# A minibinder for a RelE/StbE family toxin

The target is a type II toxin-antitoxin system mRNA interferase toxin of the RelE/StbE family, from unclassified Candidatus Peregrinibacteria.

Target sequence: MYKIIYSENSVKDLRKIDKSIAQRIIKKILFFSEQKDIFKFSKPLKGFGNNKYRFRIGDYRVIFKVDGTGEVRILMILNIKHRKEIYNFSN

Starting binder: MKISIIKIKGAGAYIVEVDGKLVPVQGDINLEKYEGAAVEISEAKSYEEILEIAKKRKDDVKLPKNVIDLREFFSEEEIKKMFDRLIKKQ

Backbone model:
């Protein structure tokens, strides 16, 4: 099980998203945090910076990284973007 | 100022009382941003128990910018179901 940490930017991103879609994203993030291996649901984010990954939720991508050592695992939610916006993020 | 955090053990979601209202949140609260805040942490077995714990407290707390206020996105009934599921998984 992962401890969830949101960046301020990810919270701002979520508030801009249509409410029904945001509900789905929030529930999915909670579901992923309960999994033993969240990387089964993710892909690496190409471009600059290793250890960044994305979840796909419909047309949206949740950009995250994992932190912590051994028994303490942290799911850090960095950004929540529409798939069309993801190209700008990899800059 | 007081921050009342009502945790469900092992869950990534909490209840925080703000302005006499229960605010269900997702995400860890960074307490260092609440300078001088008195923090009280409780554990609950159901959403109804969370409501009763919160009714005993009168805190004027603004939420940190890095937590999700579940009330912005979900109805109270939906939030109850979410927390009841989290509690039963424990």

Every structure here is a computed model, and every binding outcome is a prediction from those models, not a measurement.

## The target's helices and strand edge

Round 1 makes V67D and L86Y. The binder's Val67 grazes the target's Val11, and its Leu86 rests on the target's Leu30. Predicted binding is weaker than for the starting design, our current lead. The variant has no reliable placement, so I can only infer that a charge or a bulkier ring sits badly beside these nonpolar residues.

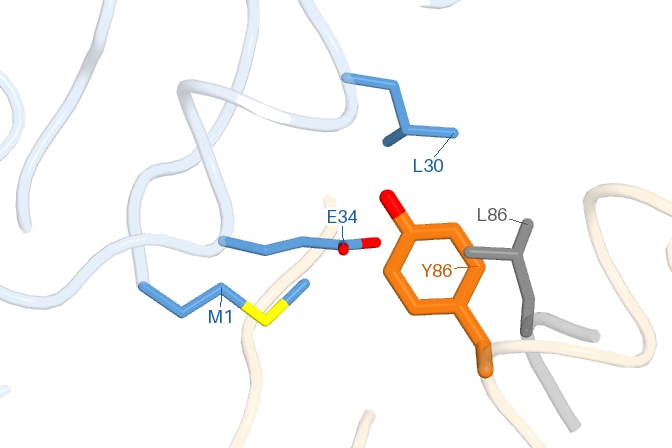
L86Y near the target's Met1, Leu30 and Glu34, with the old side chain gray, the new one orange and target residues blue. Here and below, any dashes link polar atoms that lie close in one sampled model; the text counts only contacts that most of the models share.

Round 2 combines K65R, F74N and E78D. The binder's Lys65 lies against the target's Glu8, Phe74 covers its Gln23, Ile26 and Lys27, and Glu78 skims its Gln23. The interaction is predicted to be disfavoured, and the pose is uncertain. I suspect the lost ring, since asparagine offers little nonpolar surface.

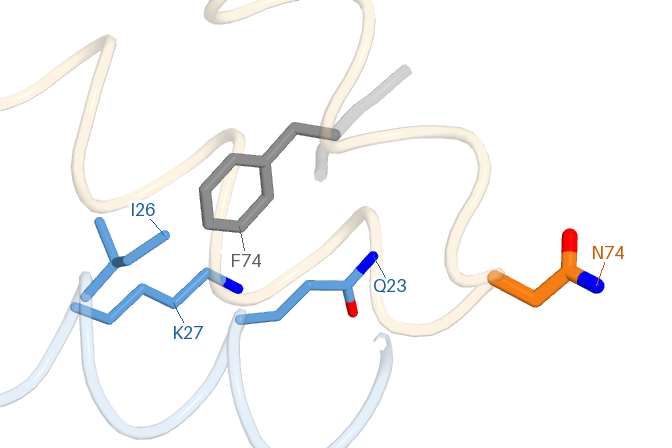
F74N, laid onto the earlier design's pose, with the target's Gln23, Ile26 and Lys27.

Round 3 tries Q26V and D28N. The binder's Gln26 touches the target's Ile4 and Tyr6, hydrogen bonding to Tyr6 and the Ile26 backbone. Its Asp28 forms a salt bridge with the target's Lys3 and a backbone hydrogen bond with Ile4. Computed binding is on par with the current lead. Valine now meets the target's Tyr6 and Leu30, asparagine meets its Ile5, and the binder's Ile68 leaves the target's Val11. New packing may offset the lost polar bonds.

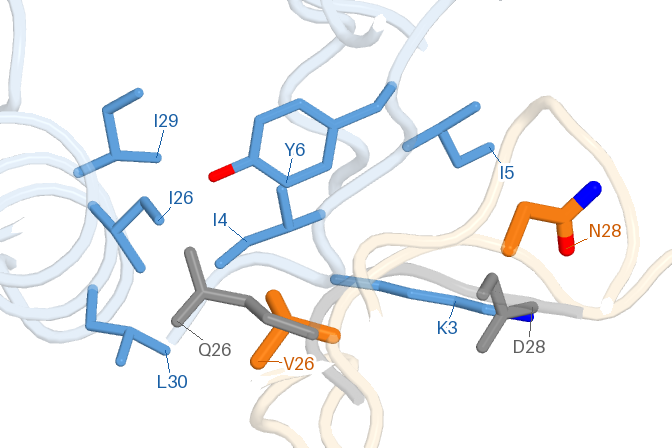
Q26V and D28N with the target's Lys3, Ile4, Ile5, Tyr6, Ile26 and Leu30.

Round 4 brings N66S, F73I and L86A. The binder's Asn66 brushes the target's Tyr6 to Glu8 and Val11, and Leu86 meets its Leu30. The binder's Phe73 sits among the target's Leu14, Arg15, Ala22 and Ile26, with a backbone hydrogen bond to Gln23. Predicted affinity falls, and the model cannot place the binder confidently. Every swap shrinks a side chain, plausibly leaving gaps.

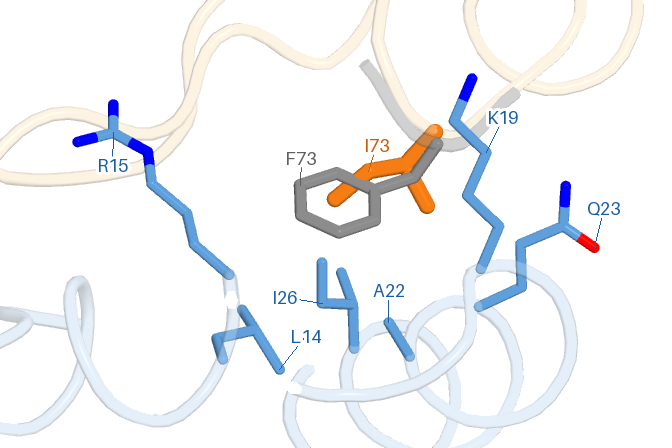
F73I among the target's Leu14, Arg15, Ala22, Gln23 and Ile26.

Round 5 makes E72R, F74L and K89R. The binder's Glu72 and Lys89 form salt bridges with the target's Arg15 and Glu34 respectively, while Phe74 covers the patch around the target's Ile26. Binding is expected to suffer, and no dependable pose emerges. Arginine facing the target's Arg15 should be repelled, and leucine may cover less than the ring did.

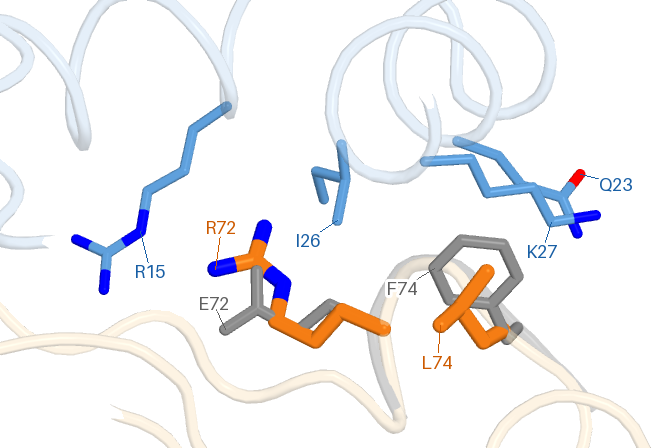
F74L and E72R with the target's Arg15, Gln23, Ile26 and Lys27.

## The rim of the interface

Round 6 pairs A11Y with E72S. The binder's Ala11 has no lasting contact, and Glu72 bridges to the target's Arg15. Modelled binding is about level with the current lead. Tyrosine reaches the target's Met1, while serine only grazes its Lys19. Either the bridge is dispensable or the tyrosine compensates.

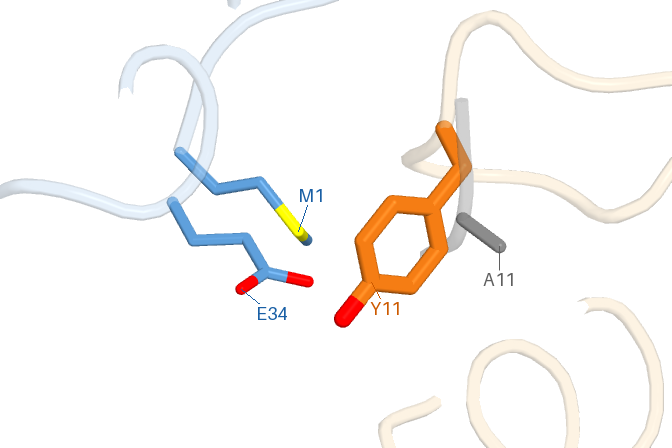
A11Y with the target's Met1 and Glu34.

Round 7 makes I5K and R85K, in the binder's first and third helices. Neither old residue touches the target consistently. Predicted binding is stronger, and this variant becomes the current lead. Neither lysine makes steady contact either. Elsewhere, the binder's Asn66 settles against the target's Glu8, and its Gln26 stops packing against the target's Tyr6. The contacts don't explain the gain.

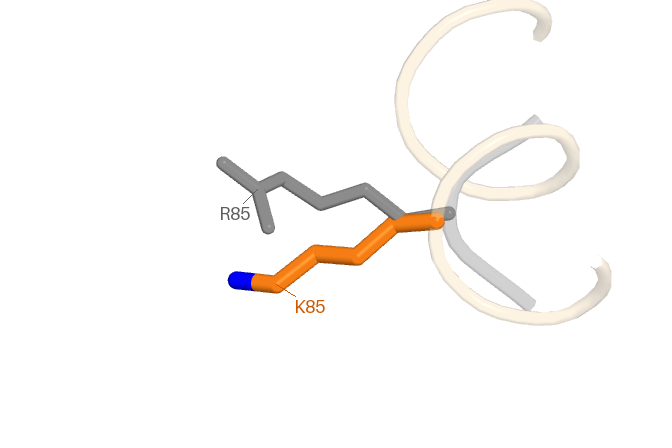
R85K, with no target residue near enough to be drawn.

## The binder's loops and second strand

Round 8 tries G27V and F74Y. The binder's Gly27 skims the target's Ile4 and Tyr6, and Phe74 lies across its Gln23, Ile26 and Lys27. Predicted binding strength drops, and the placement is unreliable. Tyrosine's hydroxyl may lack room, or valine may crowd the target's strand.

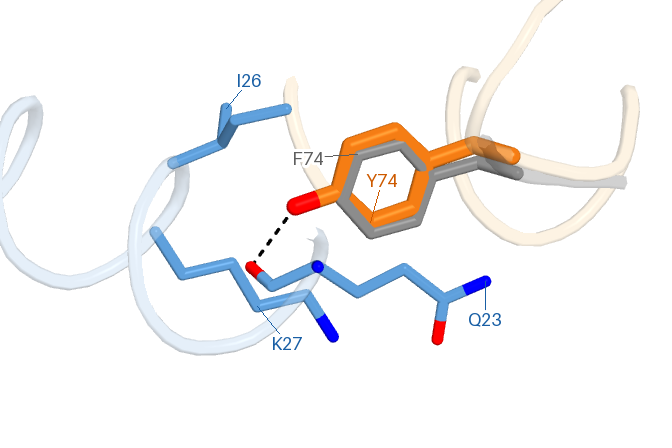
F74Y beside the target's Gln23, Ile26 and Lys27.

Round 9 makes K65I and F74Q, replacing the binder's lysine on the target's Glu8 and its ring over the target's Ile26. The interaction is predicted to be heavily disfavoured, with no trustworthy pose. Every variant replacing Phe74 has lost ground, which suggests a close fit for phenylalanine, though each carries other swaps.

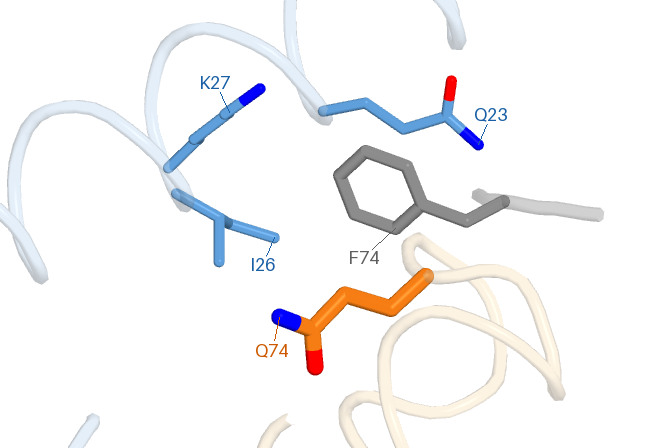
F74Q beside the target's Gln23, Ile26 and Lys27.

Round 10 combines I3L and Q26F. The binder's Ile3 makes no steady contact, while its Gln26 touches the target's Ile4 and keeps the hydrogen bonds from round 3. Computed binding is stronger, and both swaps join the current lead. Leucine reaches the target's Ile5 and Ile74, and phenylalanine covers its Ile26 and Leu30. The binder's Ile68 trades the target's Val11 for Ile26, its Phe73 gains packing against the target's Arg15, and its Asp28 loses the backbone hydrogen bond. Burying more nonpolar surface probably outweighs the lost bonds.

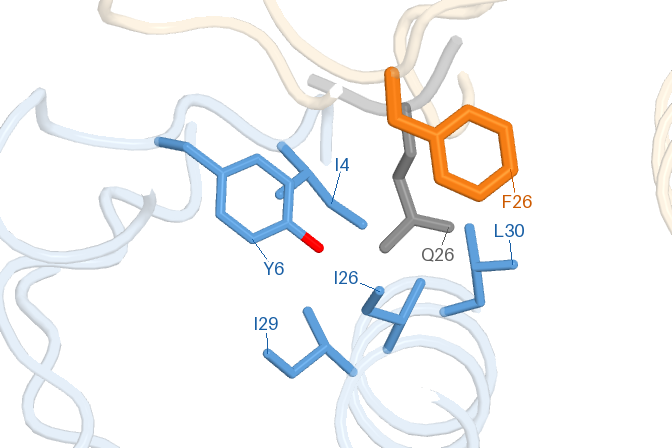
Q26F with the target's Ile4, Tyr6, Ile26, Ile29 and Leu30.

Round 11 makes G10A and F26Q. The binder's Gly10 just reaches the target's Lys3, and Phe26 covers its Ile26 and Leu30. Predicted affinity is far lower. Glutamine returns to the target's Ile4 and Tyr6, hydrogen bonding to the latter, alanine finds no steady partner, and the binder's Phe73 stops packing against the target's Arg15. This supports the ring's value, although G10A may share the cost.

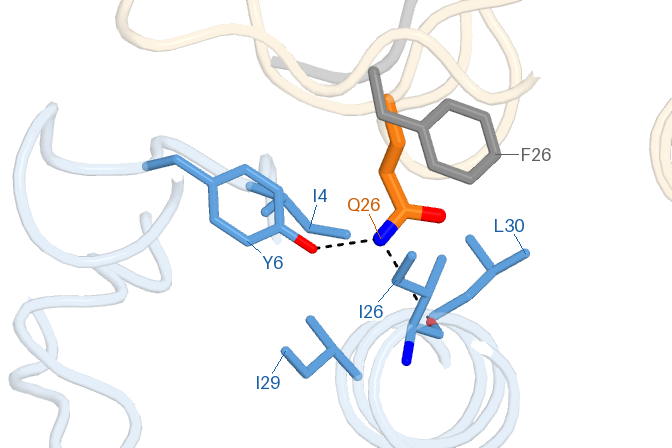
F26Q with the target's Ile4, Tyr6, Ile26, Ile29 and Leu30.

Round 12 brings E17K, D28R and I68L. The binder's Glu17 has no steady partner, Asp28 now rests on the target's Ile5, and Ile68 meets its Tyr6, Leu14 and Ile26. The interaction is predicted to be favoured, so all three swaps enter the current lead. Lysine makes no steady contact, arginine stays on the target's Ile5, and leucine keeps isoleucine's partners while adding the target's Val11. That could mean a snugger fit, but no swap is isolated here.

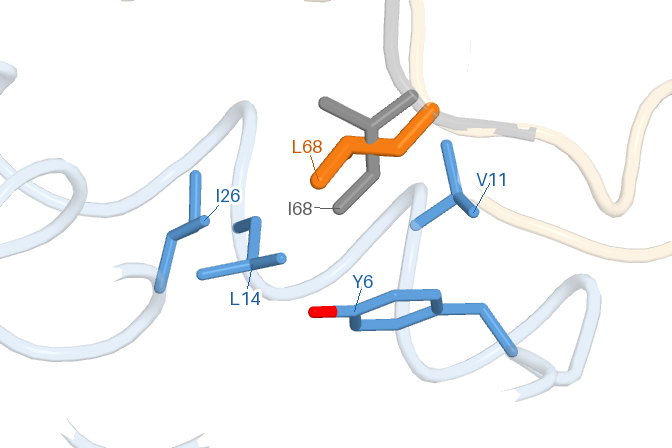
I68L among the target's Tyr6, Val11, Leu14 and Ile26.

Round 13 makes F26P, E72N and F73L. These replace the binder's ring on the target's Ile26 and Leu30, its salt bridge to Arg15, and its ring between Leu14 and Ala22. Modelled binding is much weaker, and the pose is unresolved. Losing both rings probably strips away much of the packing, and proline may also distort the binder's strand.

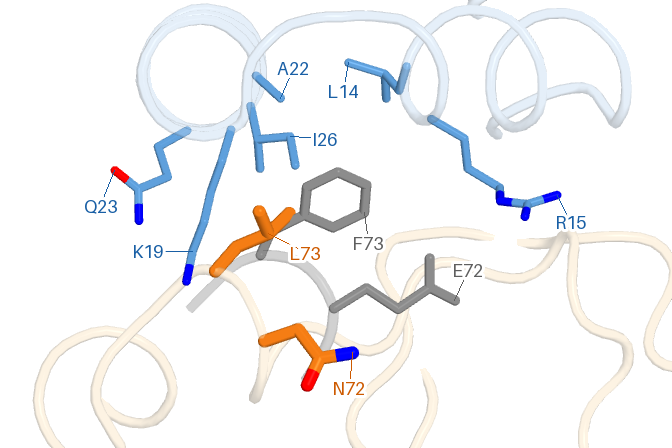
F73L and E72N with the target's Leu14, Arg15, Lys19, Ala22, Gln23 and Ile26.

Round 14 pairs A11V with F26M. The binder's Ala11 now touches the target's Lys3, and Phe26 covers its Ile26 and Leu30. Predicted binding strength is roughly unchanged. Valine only brushes the target's Ile4, and methionine keeps hold of its Leu30. A sizeable nonpolar side chain seems sufficient here, even without a ring.

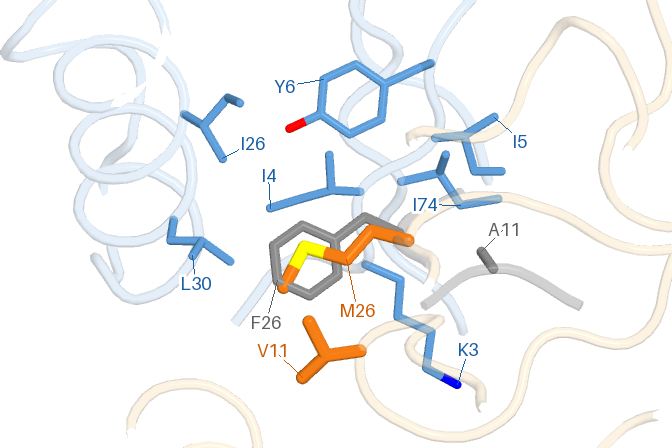
F26M and A11V with the target's Lys3, Ile4, Ile5, Tyr6, Ile26 and Leu30.

Round 15 tries E72G and F73N, at the binder's bridge to the target's Arg15 and the neighbouring ring against the target's Leu14, Ala22 and Ile26. Binding is expected to weaken sharply, and the model finds no convincing placement. Since round 6 tolerates losing the bridge, I suspect the ring's loss most, though glycine could also loosen the loop.

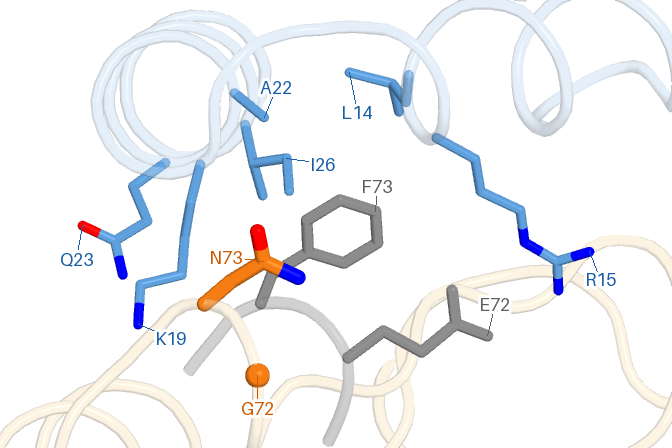
F73N and E72G with the target's Leu14, Arg15, Lys19, Ala22, Gln23 and Ile26.

## The flanks and the central patch

Round 16 makes K7R, K65N and K89R. The binder's Lys7 has no steady contact, Lys65 lies against the target's Glu8, and Lys89 both touches and bridges to its Glu34. Predicted binding is on par with the current lead. The binder's Arg7 stays unengaged, asparagine touches and hydrogen bonds to the target's Glu8, and the binder's Arg89 preserves the bridge. These sites seem to accept alternative polar partners.

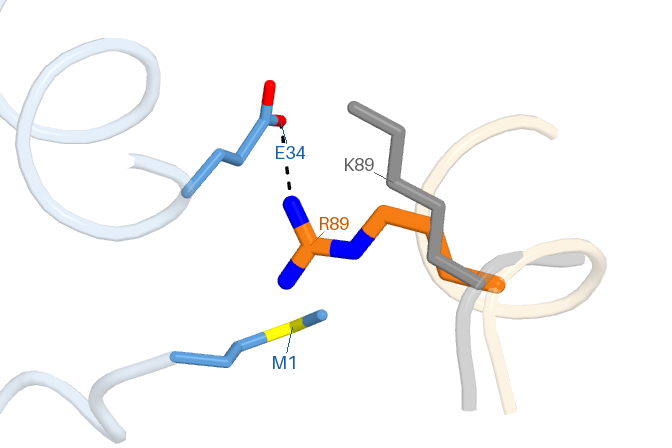
K89R with the target's Met1 and Glu34.

Round 17 combines A11T and G27Y. The binder's Ala11 touches the target's Lys3, and Gly27 skims its Ile4, Ile5 and Tyr6. Computed affinity is far lower. Threonine grazes the target's Lys3 and Ile4, and tyrosine lands on its Ile5. The binder's Met1 and Leu3 gain the target's Met76, and its Ile8 gains the target's Lys3. However, the binder's Lys65 and Leu68 lose the target's Glu8 and Leu14 respectively. The bulky tyrosine may push the binder out of position.

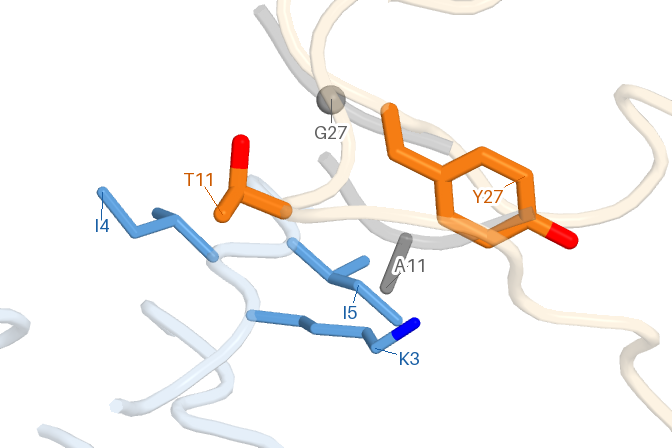
A11T and G27Y, with the old binder laid onto the new pose, beside the target's Lys3, Ile4 and Ile5.

Round 18 reverses two earlier swaps with R28D and L68I. The binder's Arg28 rests on the target's Ile5, and Leu68 meets its Tyr6, Val11, Leu14 and Ile26. The interaction is predicted to be essentially unaffected. Aspartate keeps the target's Ile5 and adds a salt bridge to its Lys3, while isoleucine loses its Val11. This weakens the snug-fit explanation for round 12 and hints that E17K contributes, although the contacts don't show how.

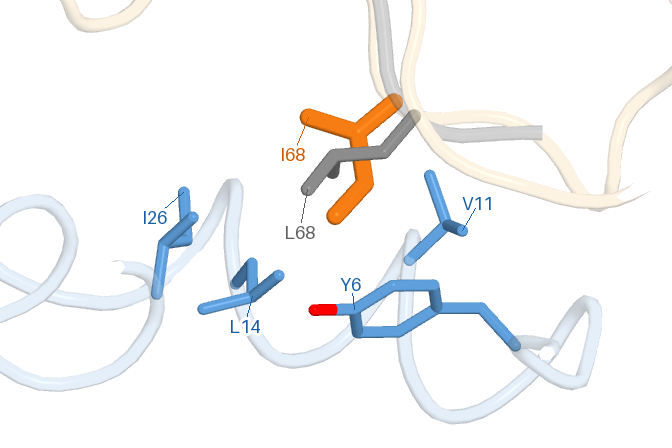
L68I among the target's Tyr6, Val11, Leu14 and Ile26.

## What this target wants

The best design is the round 12 variant, carrying I3L, I5K, E17K, Q26F, D28R, I68L and R85K. It is predicted to bind far better than the start, with a confidently modelled interface.

Final binder: MKLSKIKIKGAGAYIVKVDGKLVPVFGRINLEKYEGAAVEISEAKSYEEILEIAKKRKDDVKLPKNVLDLREFFSEEEIKKMFDKLIKKQ

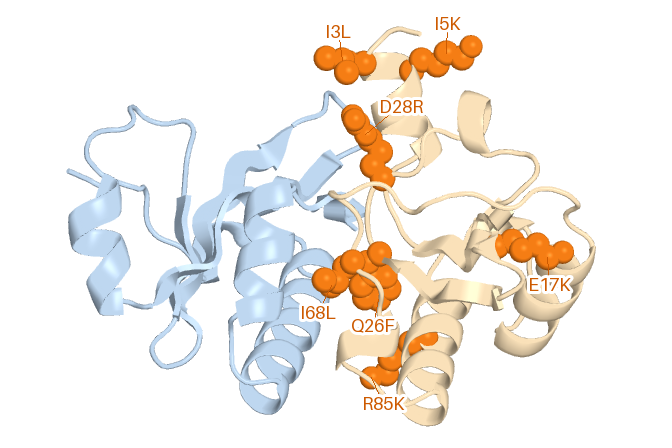
The final complex, with the target pale blue, the binder pale orange and side chains that differ from the start as orange spheres.

The predictions favor a nonpolar cluster around the target's Ile26, formed by binder positions 26, 68, 73 and 74. Position 26 suits phenylalanine or methionine, reaching the target's Leu30, and position 68 takes leucine or isoleucine against its Tyr6 and Leu14. Phenylalanine looks best at 73 and 74, where every replacement fares worse, though always alongside other swaps.

The edges look more forgiving. The models accept lysine or asparagine at binder position 65 facing the target's Glu8, lysine or arginine at 89 facing its Glu34, and aspartate or arginine at 28 against its Ile5. Glutamate at 72 complements the target's Arg15 but may be optional.

The predictions argue against small or polar replacements for the binder's rings, a positive charge facing the target's Arg15, and added bulk at binder Gly27, which lies close along the target's strand.